Nanobody substitutions against an IrrE-like domain

The target is an IrrE N-terminal-like domain-containing protein from Bacillaceae.

Target sequence: MLPNKVKVVGIEYKVIEKDVVEINGNLNYSGGCFHREAEIQVRKDASKDRKEQIFIHELVHAILNEAGYDNHEEEMVERFGIVLHQVLKDNDLQFINKHKHLSTP

Starting nanobody, numbered sequentially along the chain: QVQLVESGGGLVQAGGSLRLSCAASGITVRFAEMAWYRQDPGKQRALVARIDPYGNTEYDDSVKGRFTISRDNAKNTVHLQMNSLKPEDTAVYYCNASYLWEIEGYWGQGTQVTVSS

Folding the sequences together gives this model.
């Protein structure tokens, strides 16, 4: 189950499953990252595992954009996304979140 | 540009083996979904085997235990090892490659496999 939103630095991206993902009139996409609209789209007809993979691919686009890179070669994004996805699935990274709950007076 | 070139087809007796190869350029086999399809005259292409970038494989029920899909990342090739061949395996076999972000994939020209009784 995909989340309905994801925060990338200071930007909250909506995550939307769509029947068709269209970019400039082209329908040959499994997903898309729309930075101006703050939106990640994923093809609704993909399998559960495929949707997860597509989501990570588009999240890499969002991360790169917020890191200041405005050109993202799709093969590079795919390679990074595949490896990142496995890293996230193989590890428990919750220790990063333990500092978020600092009490303040 | 993506190019896929199949090889290794031919005529073989029933019970024999063939190894199909697909040499890829313009696409990196390690990071693509690679597949073998077959086509009988007058019919649509049907999936035989696929392998994704995560190493997960899928086979048509009729070939399970007899065929094995694999890839050689150093040579940027994908293979179909076809064992215990039957006359019903006779078809044109096509290599297919696709990236995750694209709906449509890329196709080779096909290689004929003919299994005689």
């Amino acid at each position: 189950m995909l989340p309905n939103k994801v925060k990338v630095v200071g930007i909250e991206y909506k995550v939307i499953e769509k029947d068709v993902v269209e970019i400039n009139g082209n329908l040959n996409y499994s997903g898309g990252c729309f930075h101006r609209e703050a939106e990640i789209q994923v093809r609704k007809d993909a399998s559960k595992d495929r949707k997860e993979q597509i989501f990570i691919h588009e999240l890499v686009h969002a991360i790169l954009n917020e890191a200041g890179y405005d050109n993202h070669e799709e093969e590079m994004v795919e390679r990074f996304g595949i490896v990142l996805h496995q890293v996230l699935k193989d590890n428990d990274l919750q220790f990063i979140n333990k500092h978020k709950h600092l009490s303040t007076p | 540009q993506v190019q896929l070139v199949e090889s290794g087809g031919g005529l073989v007796q029933a019970g024999g083996s063939l190894r199909l190869s697909c040499a890829a350029s313009g696409i990196t086999v390690r990071f693509a979904e690679m597949a073998w399809y077959r086509q009988d005259p007058g019919k649509q292409r049907a999936l035989v085997a696929r392998i994704d970038p995560y190493g997960n494989t899928e086979y048509d029920d009729s070939v399970k235990g007899r065929f094995t899909i694999s890839r050689d990342n150093a040579k940027n090739t994908v293979h179909l090892q076809m064992n215990s061949l039957k006359p019903e395996d006779t078809a044109v076999y096509y290599c297919n490659a696709s990236y995750l972000w694209e709906i449509e994939g890329y196709w080779g020209q096909g290689t004929q496999v003919t299994v005689s009784s």

The complexes are computer models, and every binding outcome is predicted from them rather than measured.

Is there any binding penalty from Trp101→Arg/Ile103→Trp in the binder's CDR3?

Result: Yes, a predicted penalty, so the starting design remains the baseline. In it, Trp101 lies against target Tyr29, His57, Glu74, Glu75 and Glu78, and Ile103 against target Asn28, Tyr29, Ser30 and Arg43. The variant cannot be placed reliably, leaving the cause unclear.

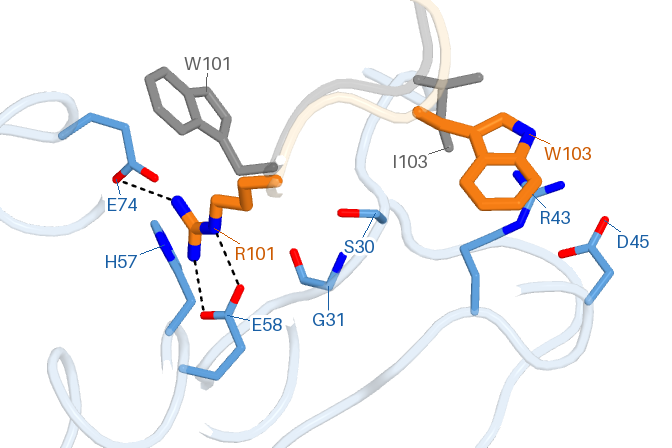
Trp101→Arg/Ile103→Trp near target Ser30, Arg43, His57 and Glu74, with old side chains gray, new ones orange and target residues blue. The close-ups each come from a single predicted structure, whose polar contacts are dashed; a bond that most other predictions lack is treated as absent in the text.

Imagine the baseline with Glu102→Leu/Ile103→His. How would its affinity compare?

Result: Predicted affinity is lower, and the baseline stays. Position 102 only grazes the target either way. His103 hydrogen-bonds to target Arg43 but loses packing on Ser30 and some backbone bonding to Asn28, which may loosen the loop.

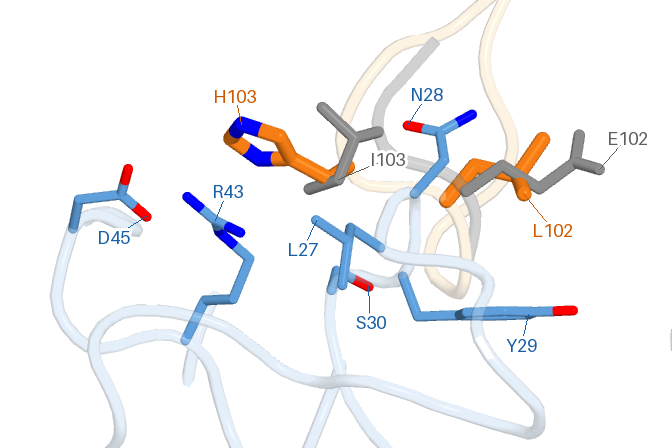
Glu102→Leu/Ile103→His near target Asn28, Tyr29, Ser30 and Arg43.

A colleague thinks Pro53→Phe/Tyr54→Leu/Trp101→Arg binds more poorly than the baseline. Is that so?

Result: No, it is predicted to bind more strongly and becomes the baseline. In CDR2, Phe53 extends proline's contact with target Ile82 to Arg79 and Val83, while Leu54 gives up tyrosine's hydrogen bond to His85. Arg101 keeps the backbone bond to target Ser30 and adds a salt bridge with Glu78. A positive charge plausibly suits this acidic patch, though the substitutions share the credit.

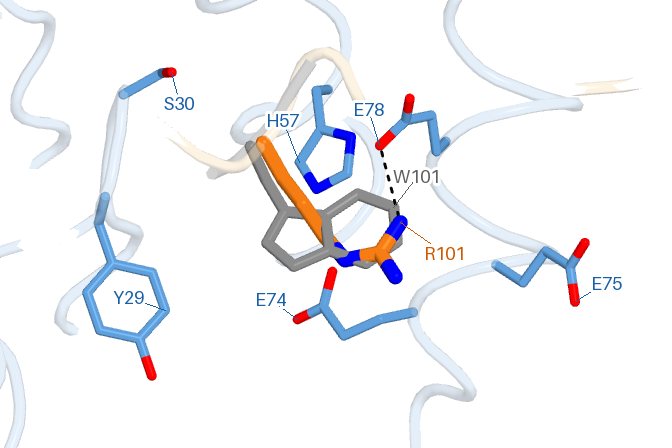
Trp101→Arg near target Ser30, His57, Glu74 and Glu78.

Which word fits the binding of Phe31→Tyr/Leu54→Phe/Tyr99→Pro: stronger or weaker?

Result: Weaker, as modelled, so it is dropped. Tyr31 in CDR1 still rests on target Arg79, and Phe54 adds contact with Val83. Pro99 largely loses tyrosine's packing on target Glu78 and restricts the backbone, making it a plausible cause.

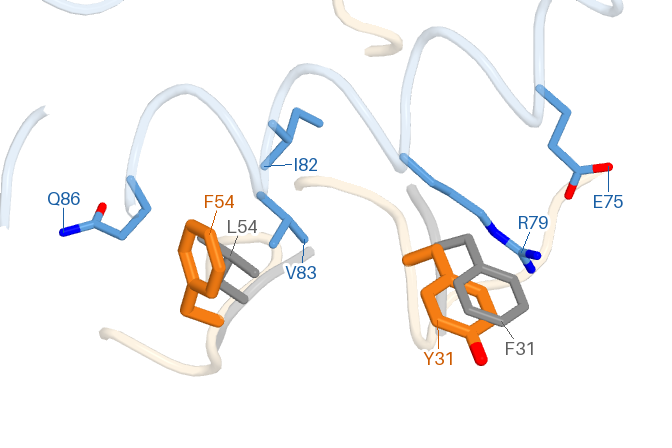
Phe31→Tyr/Leu54→Phe near target Arg79, Ile82, Val83 and Gln86.

Does Glu33→Gln/Asn56→Ser carry a binding penalty?

Result: Yes, a large predicted one, and the baseline holds. Glu33 in CDR1 forms a salt bridge with target Arg50, which neutral glutamine hardly reaches. Asn56 only brushes target Gln86 and serine makes no lasting contact, so the lost charge is the likelier explanation.

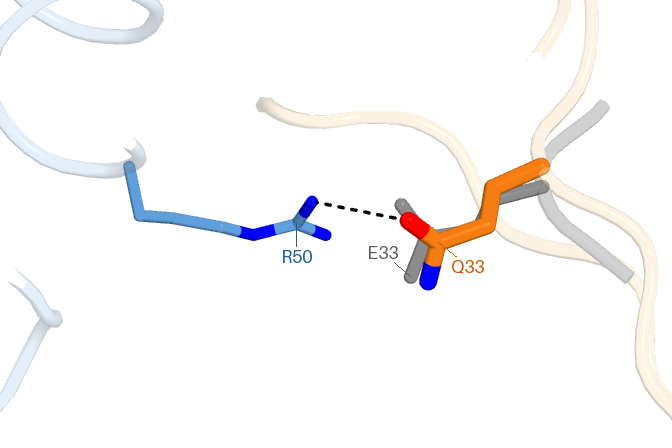
Glu33→Gln beside target Arg50.

Suppose the baseline instead carries Glu33→Asp/Ile103→His. What happens to affinity?

Result: Predicted affinity falls sharply, so neither is kept. No dependable complex emerges. Aspartate retains the charge but may be too short to reach target Arg50, and His103 has already appeared in a weaker variant.

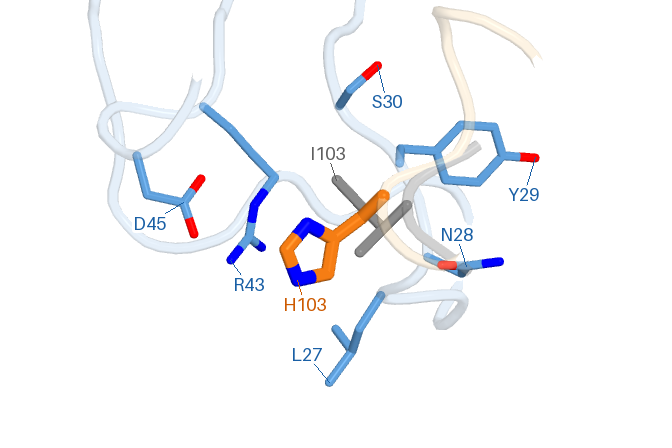
Ile103→His near target Asn28, Tyr29, Ser30 and Arg43.

Is my colleague right to expect poorer binding from Phe53→Asn/Leu100→Phe?

Result: Yes, the prediction is far poorer, and the baseline stands. The model finds no convincing placement. Polar asparagine may forfeit Phe53's packing on target Ile82 and Val83, while phenylalanine may crowd Leu100's site among target Gln53, Ile54 and Glu78.

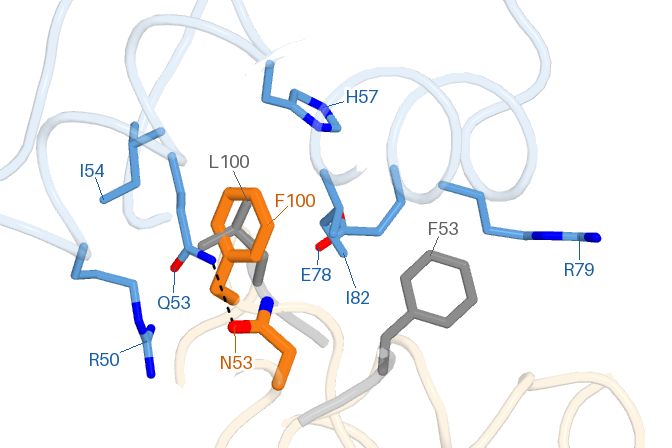
Phe53→Asn/Leu100→Phe near target Gln53, Ile54, Glu78 and Ile82.

Stronger or weaker: which describes Ile103→Trp/Glu104→Leu?

Result: Stronger in the prediction, making this the baseline. Trp103 keeps the backbone bonds to target Asn28, adds one to Ser30, and trades contact with Tyr29 for Asp45 and Ala46. Its broad ring seems to cover more of this surface. Leu104 contacts target Asn28 as glutamate did. Arg101 and Trp103, unfavorable together in the starting design, are now both present, so their surroundings appear to matter.

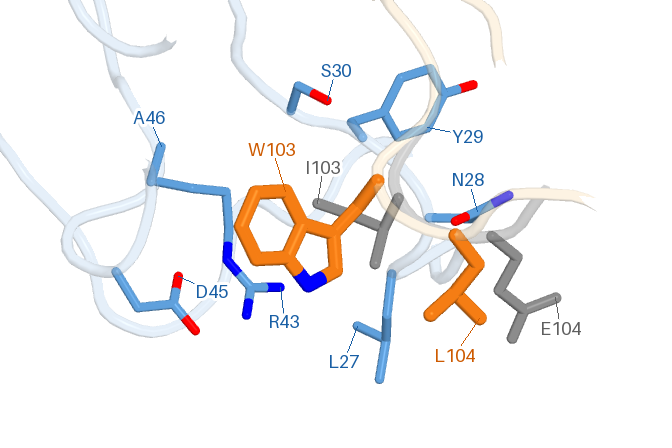
Ile103→Trp/Glu104→Leu near target Asn28, Ser30, Arg43, Asp45 and Ala46.

Any binding cost from Leu104→Glu/Gly105→Asp?

Result: None predicted, and no bonus either, so the baseline stays. Glu104 makes the same contacts with target Asn28, and position 105 has no lasting contact either way. This suggests that Trp103 supplied most of the preceding gain.

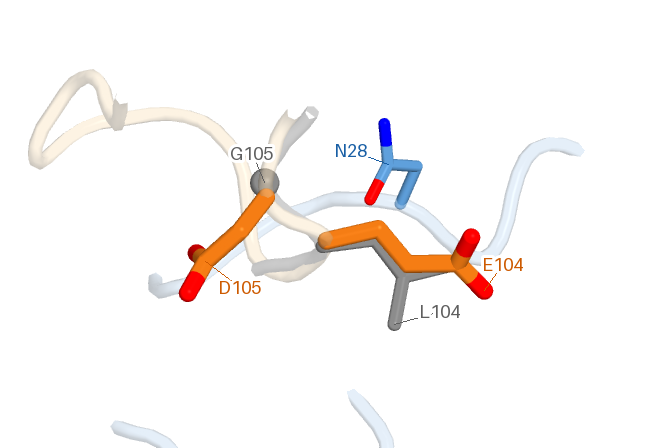
Leu104→Glu/Gly105→Asp near target Asn28.

Picture the baseline with Phe31→Gln/Leu104→Gly. Where does its affinity land?

Result: Much lower in the model, and it is set aside. Gln31 loses the ring's packing on target Arg79, and Gly104 lets go of Asn28. Binder Arg101 also switches its salt bridge from target Glu78 to Glu58. Losing support in both CDR1 and CDR3 may explain the drop.

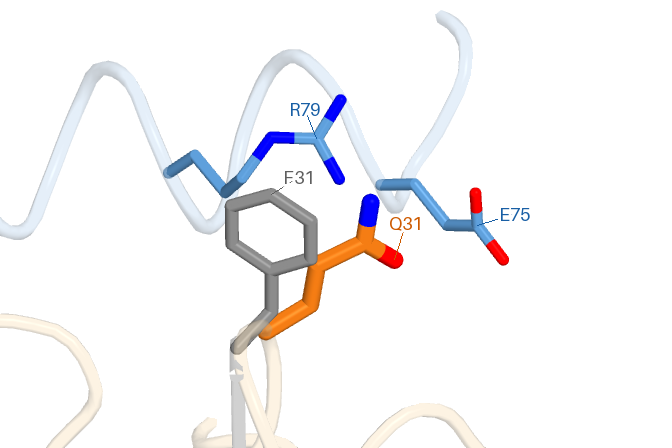
Phe31→Gln near target Glu75 and Arg79.

My colleague suspects that Phe53→Pro/Arg101→Trp/Trp103→Val weakens binding. Would you agree?

Result: Yes, predicted binding is far weaker, and the baseline is unchanged. Pro53 retains only target Ile82, Trp101 cannot form the salt bridge to Glu78, and Val103 falls short of Asp45 and Ala46. Any of these losses could contribute.

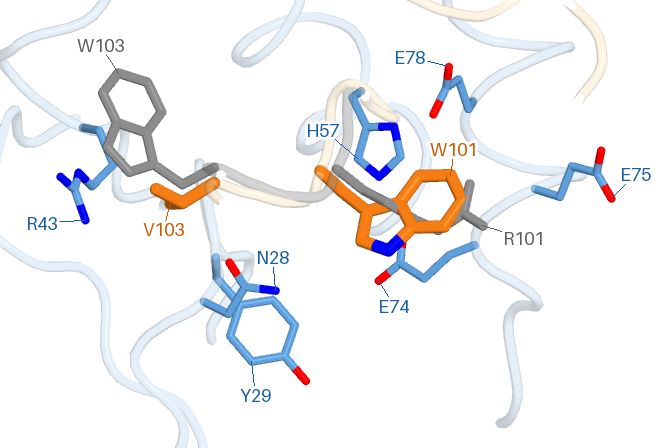
Arg101→Trp/Trp103→Val near target Asn28, Arg43, His57 and Glu78.

Pick the word for Arg101→Trp/Trp103→Val/Leu104→Pro: stronger or weaker?

Result: Weaker, by a wide predicted margin, so it is discarded. There is no trustworthy complex to inspect. Besides the changes in charge and size just seen, Pro104 removes a backbone NH, which could disturb bonding to target Asn28.

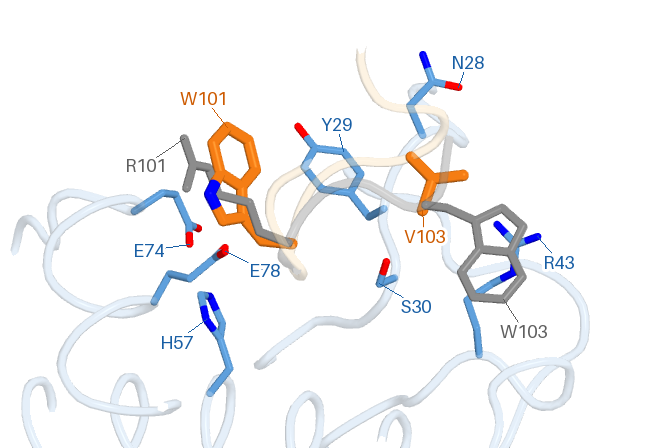
Arg101→Trp/Trp103→Val near target Asn28, Tyr29, Arg43 and Glu78.

Is there a binding penalty for Leu54→Thr/Arg101→His?

Result: Yes, one is predicted, and the baseline remains. Thr54 loses target Ile82 and only skims Gln86. His101 replaces the salt bridge to target Glu78 with a hydrogen bond, probably a poorer match for an acidic site.

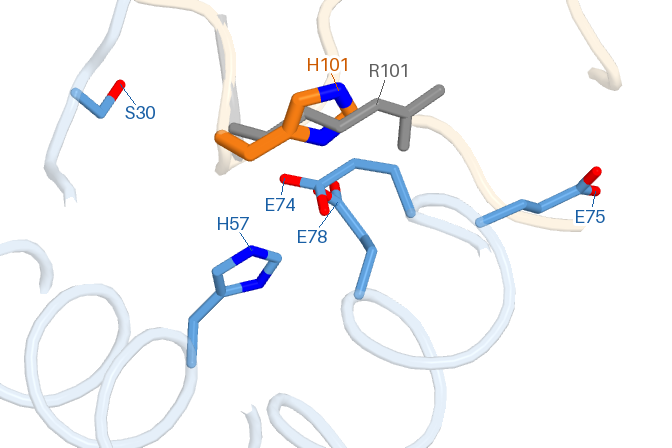
Arg101→His near target Ser30, His57, Glu74 and Glu78.

Imagine a binder differing from the baseline only by Tyr99→Arg/Leu100→Val. How does its affinity compare?

Result: Computed affinity is higher, and it becomes the baseline. Arg99 packs against target Glu78 as tyrosine did. Val100 keeps target Gln53, Ile54 and Ile82, and trades packing on Glu78 for His57. Both gain backbone hydrogen bonds to target Arg50, suggesting that the smaller valine may let the loop settle closer, though neither substitution is tested alone.

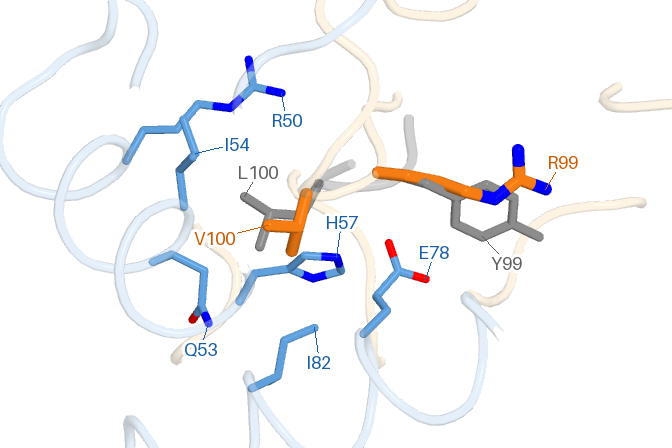
Tyr99→Arg/Leu100→Val near target Arg50, Ile54, His57 and Glu78.

Would Leu54→Phe/Leu104→Phe bind more poorly, as my colleague believes?

Result: Yes, according to the model, so both leucines stay. Leu54 now lies against target His85, Gln86 and Lys89, and phenylalanine loses Lys89. Phe104 keeps leucine's contacts, but neighboring Trp103 loses packing on target Asn28 and Arg50, perhaps displaced by the added bulk.

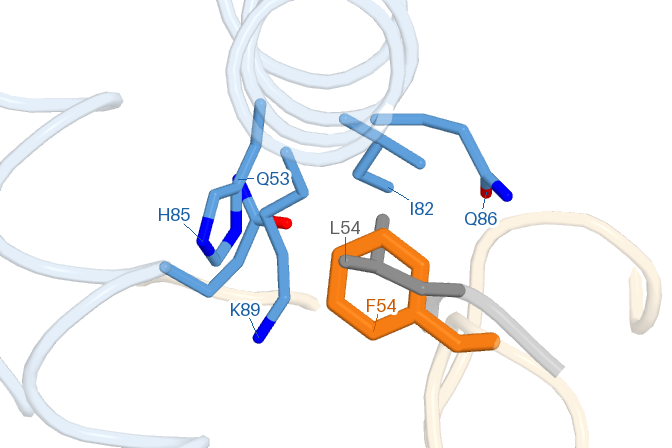
Leu54→Phe near target His85, Gln86 and Lys89.

Is the binding of Leu54→Phe/Arg99→Lys/Glu102→Gln stronger or weaker?

Result: Weaker, by prediction, and the baseline is retained. Each new residue keeps its predecessor's contacts, and binder Glu33 regains its salt bridge with target Arg50. Trp103 loses some hold on target Asn28 and Arg50, but the contacts offer no clear explanation.

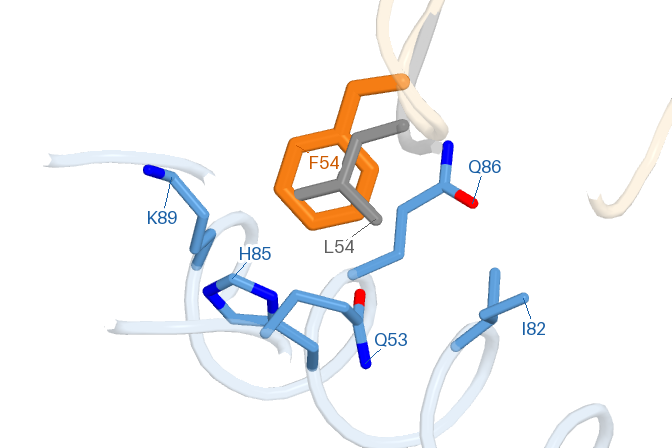
Leu54→Phe near target Ile82, His85, Gln86 and Lys89.

Does binding pay a price for Arg101→Phe/Glu102→Arg?

Result: Yes, the model predicts a penalty, so neither carries forward. In this baseline Arg101 forms salt bridges with target Glu58 and Glu74, which phenylalanine cannot. Arg102 adds packing on target Tyr29 and binder Arg99 pairs with target Glu78, apparently without compensating.

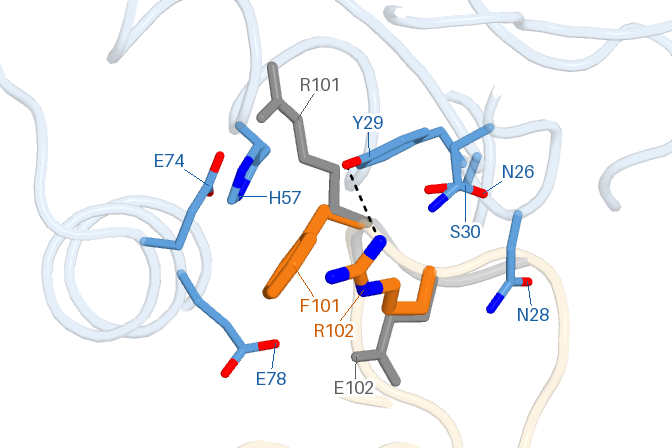
Arg101→Phe/Glu102→Arg near target Tyr29, His57, Glu74 and Glu78.

Consider the baseline with Phe31→Tyr/Arg101→Gln. How would its affinity compare?

Result: Lower affinity is predicted, and the baseline stays. Tyr31 preserves the packing on target Arg79 and Ile82. Gln101 hydrogen-bonds to target Glu58 but loses the salt bridges, again suggesting that charge matters here.

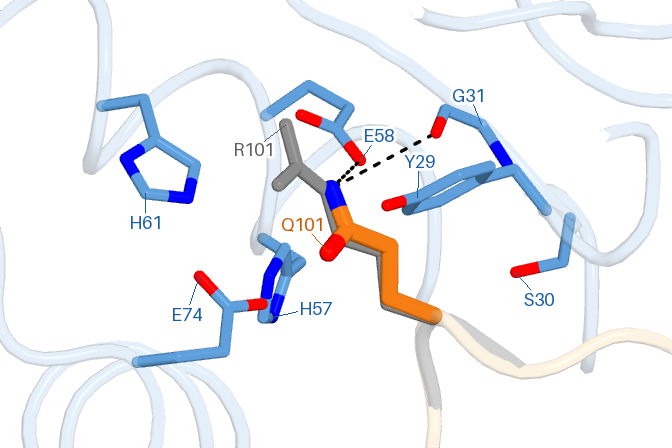
Arg101→Gln near target Tyr29, His57, Glu58 and Glu74.

The best design overall carries Pro53→Phe/Tyr54→Leu/Tyr99→Arg/Leu100→Val/Trp101→Arg/Ile103→Trp/Glu104→Leu. It is predicted to bind far better than the start, with moderate confidence in the modelled interface.

Final sequence: QVQLVESGGGLVQAGGSLRLSCAASGITVRFAEMAWYRQDPGKQRALVARIDFLGNTEYDDSVKGRFTISRDNAKNTVHLQMNSLKPEDTAVYYCNASRVREWLGYWGQGTQVTVSS

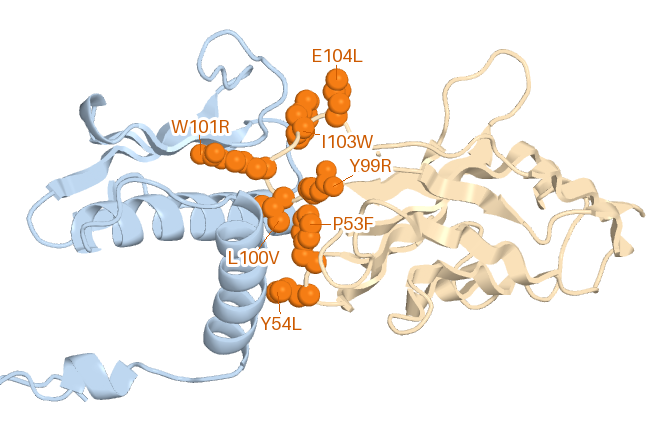
The final complex, with the target pale blue, the binder pale orange and side chains that differ from the start as orange spheres.

So what does this target want from a binder? The predictions favor a CDR3 whose backbone hydrogen-bonds to target Asn28, Ser30, Arg50 and Glu78. That loop does best with Arg99 against target Glu78, compact Val100 against Ile54 and His57, positively charged Arg101 among the glutamates, and broad Trp103 reaching Arg43, Asp45 and Ala46. Position 104 appears to accept leucine or glutamate. Along the target helix from Arg79 to Lys89, the models favor nonpolar packing by Phe31, Phe53 and Leu54. Glu33 seems worth keeping, although its salt bridge to target Arg50 is absent from the final model.

The predictions disfavor variants that replace Arg101 or Glu33, shrink Trp103, put polar residues at 31, 53 or 54, place phenylalanine at 54 or 100, or introduce proline at 99 or 104 or glycine at 104. Since every variant combines substitutions, these preferences for individual positions remain inferences.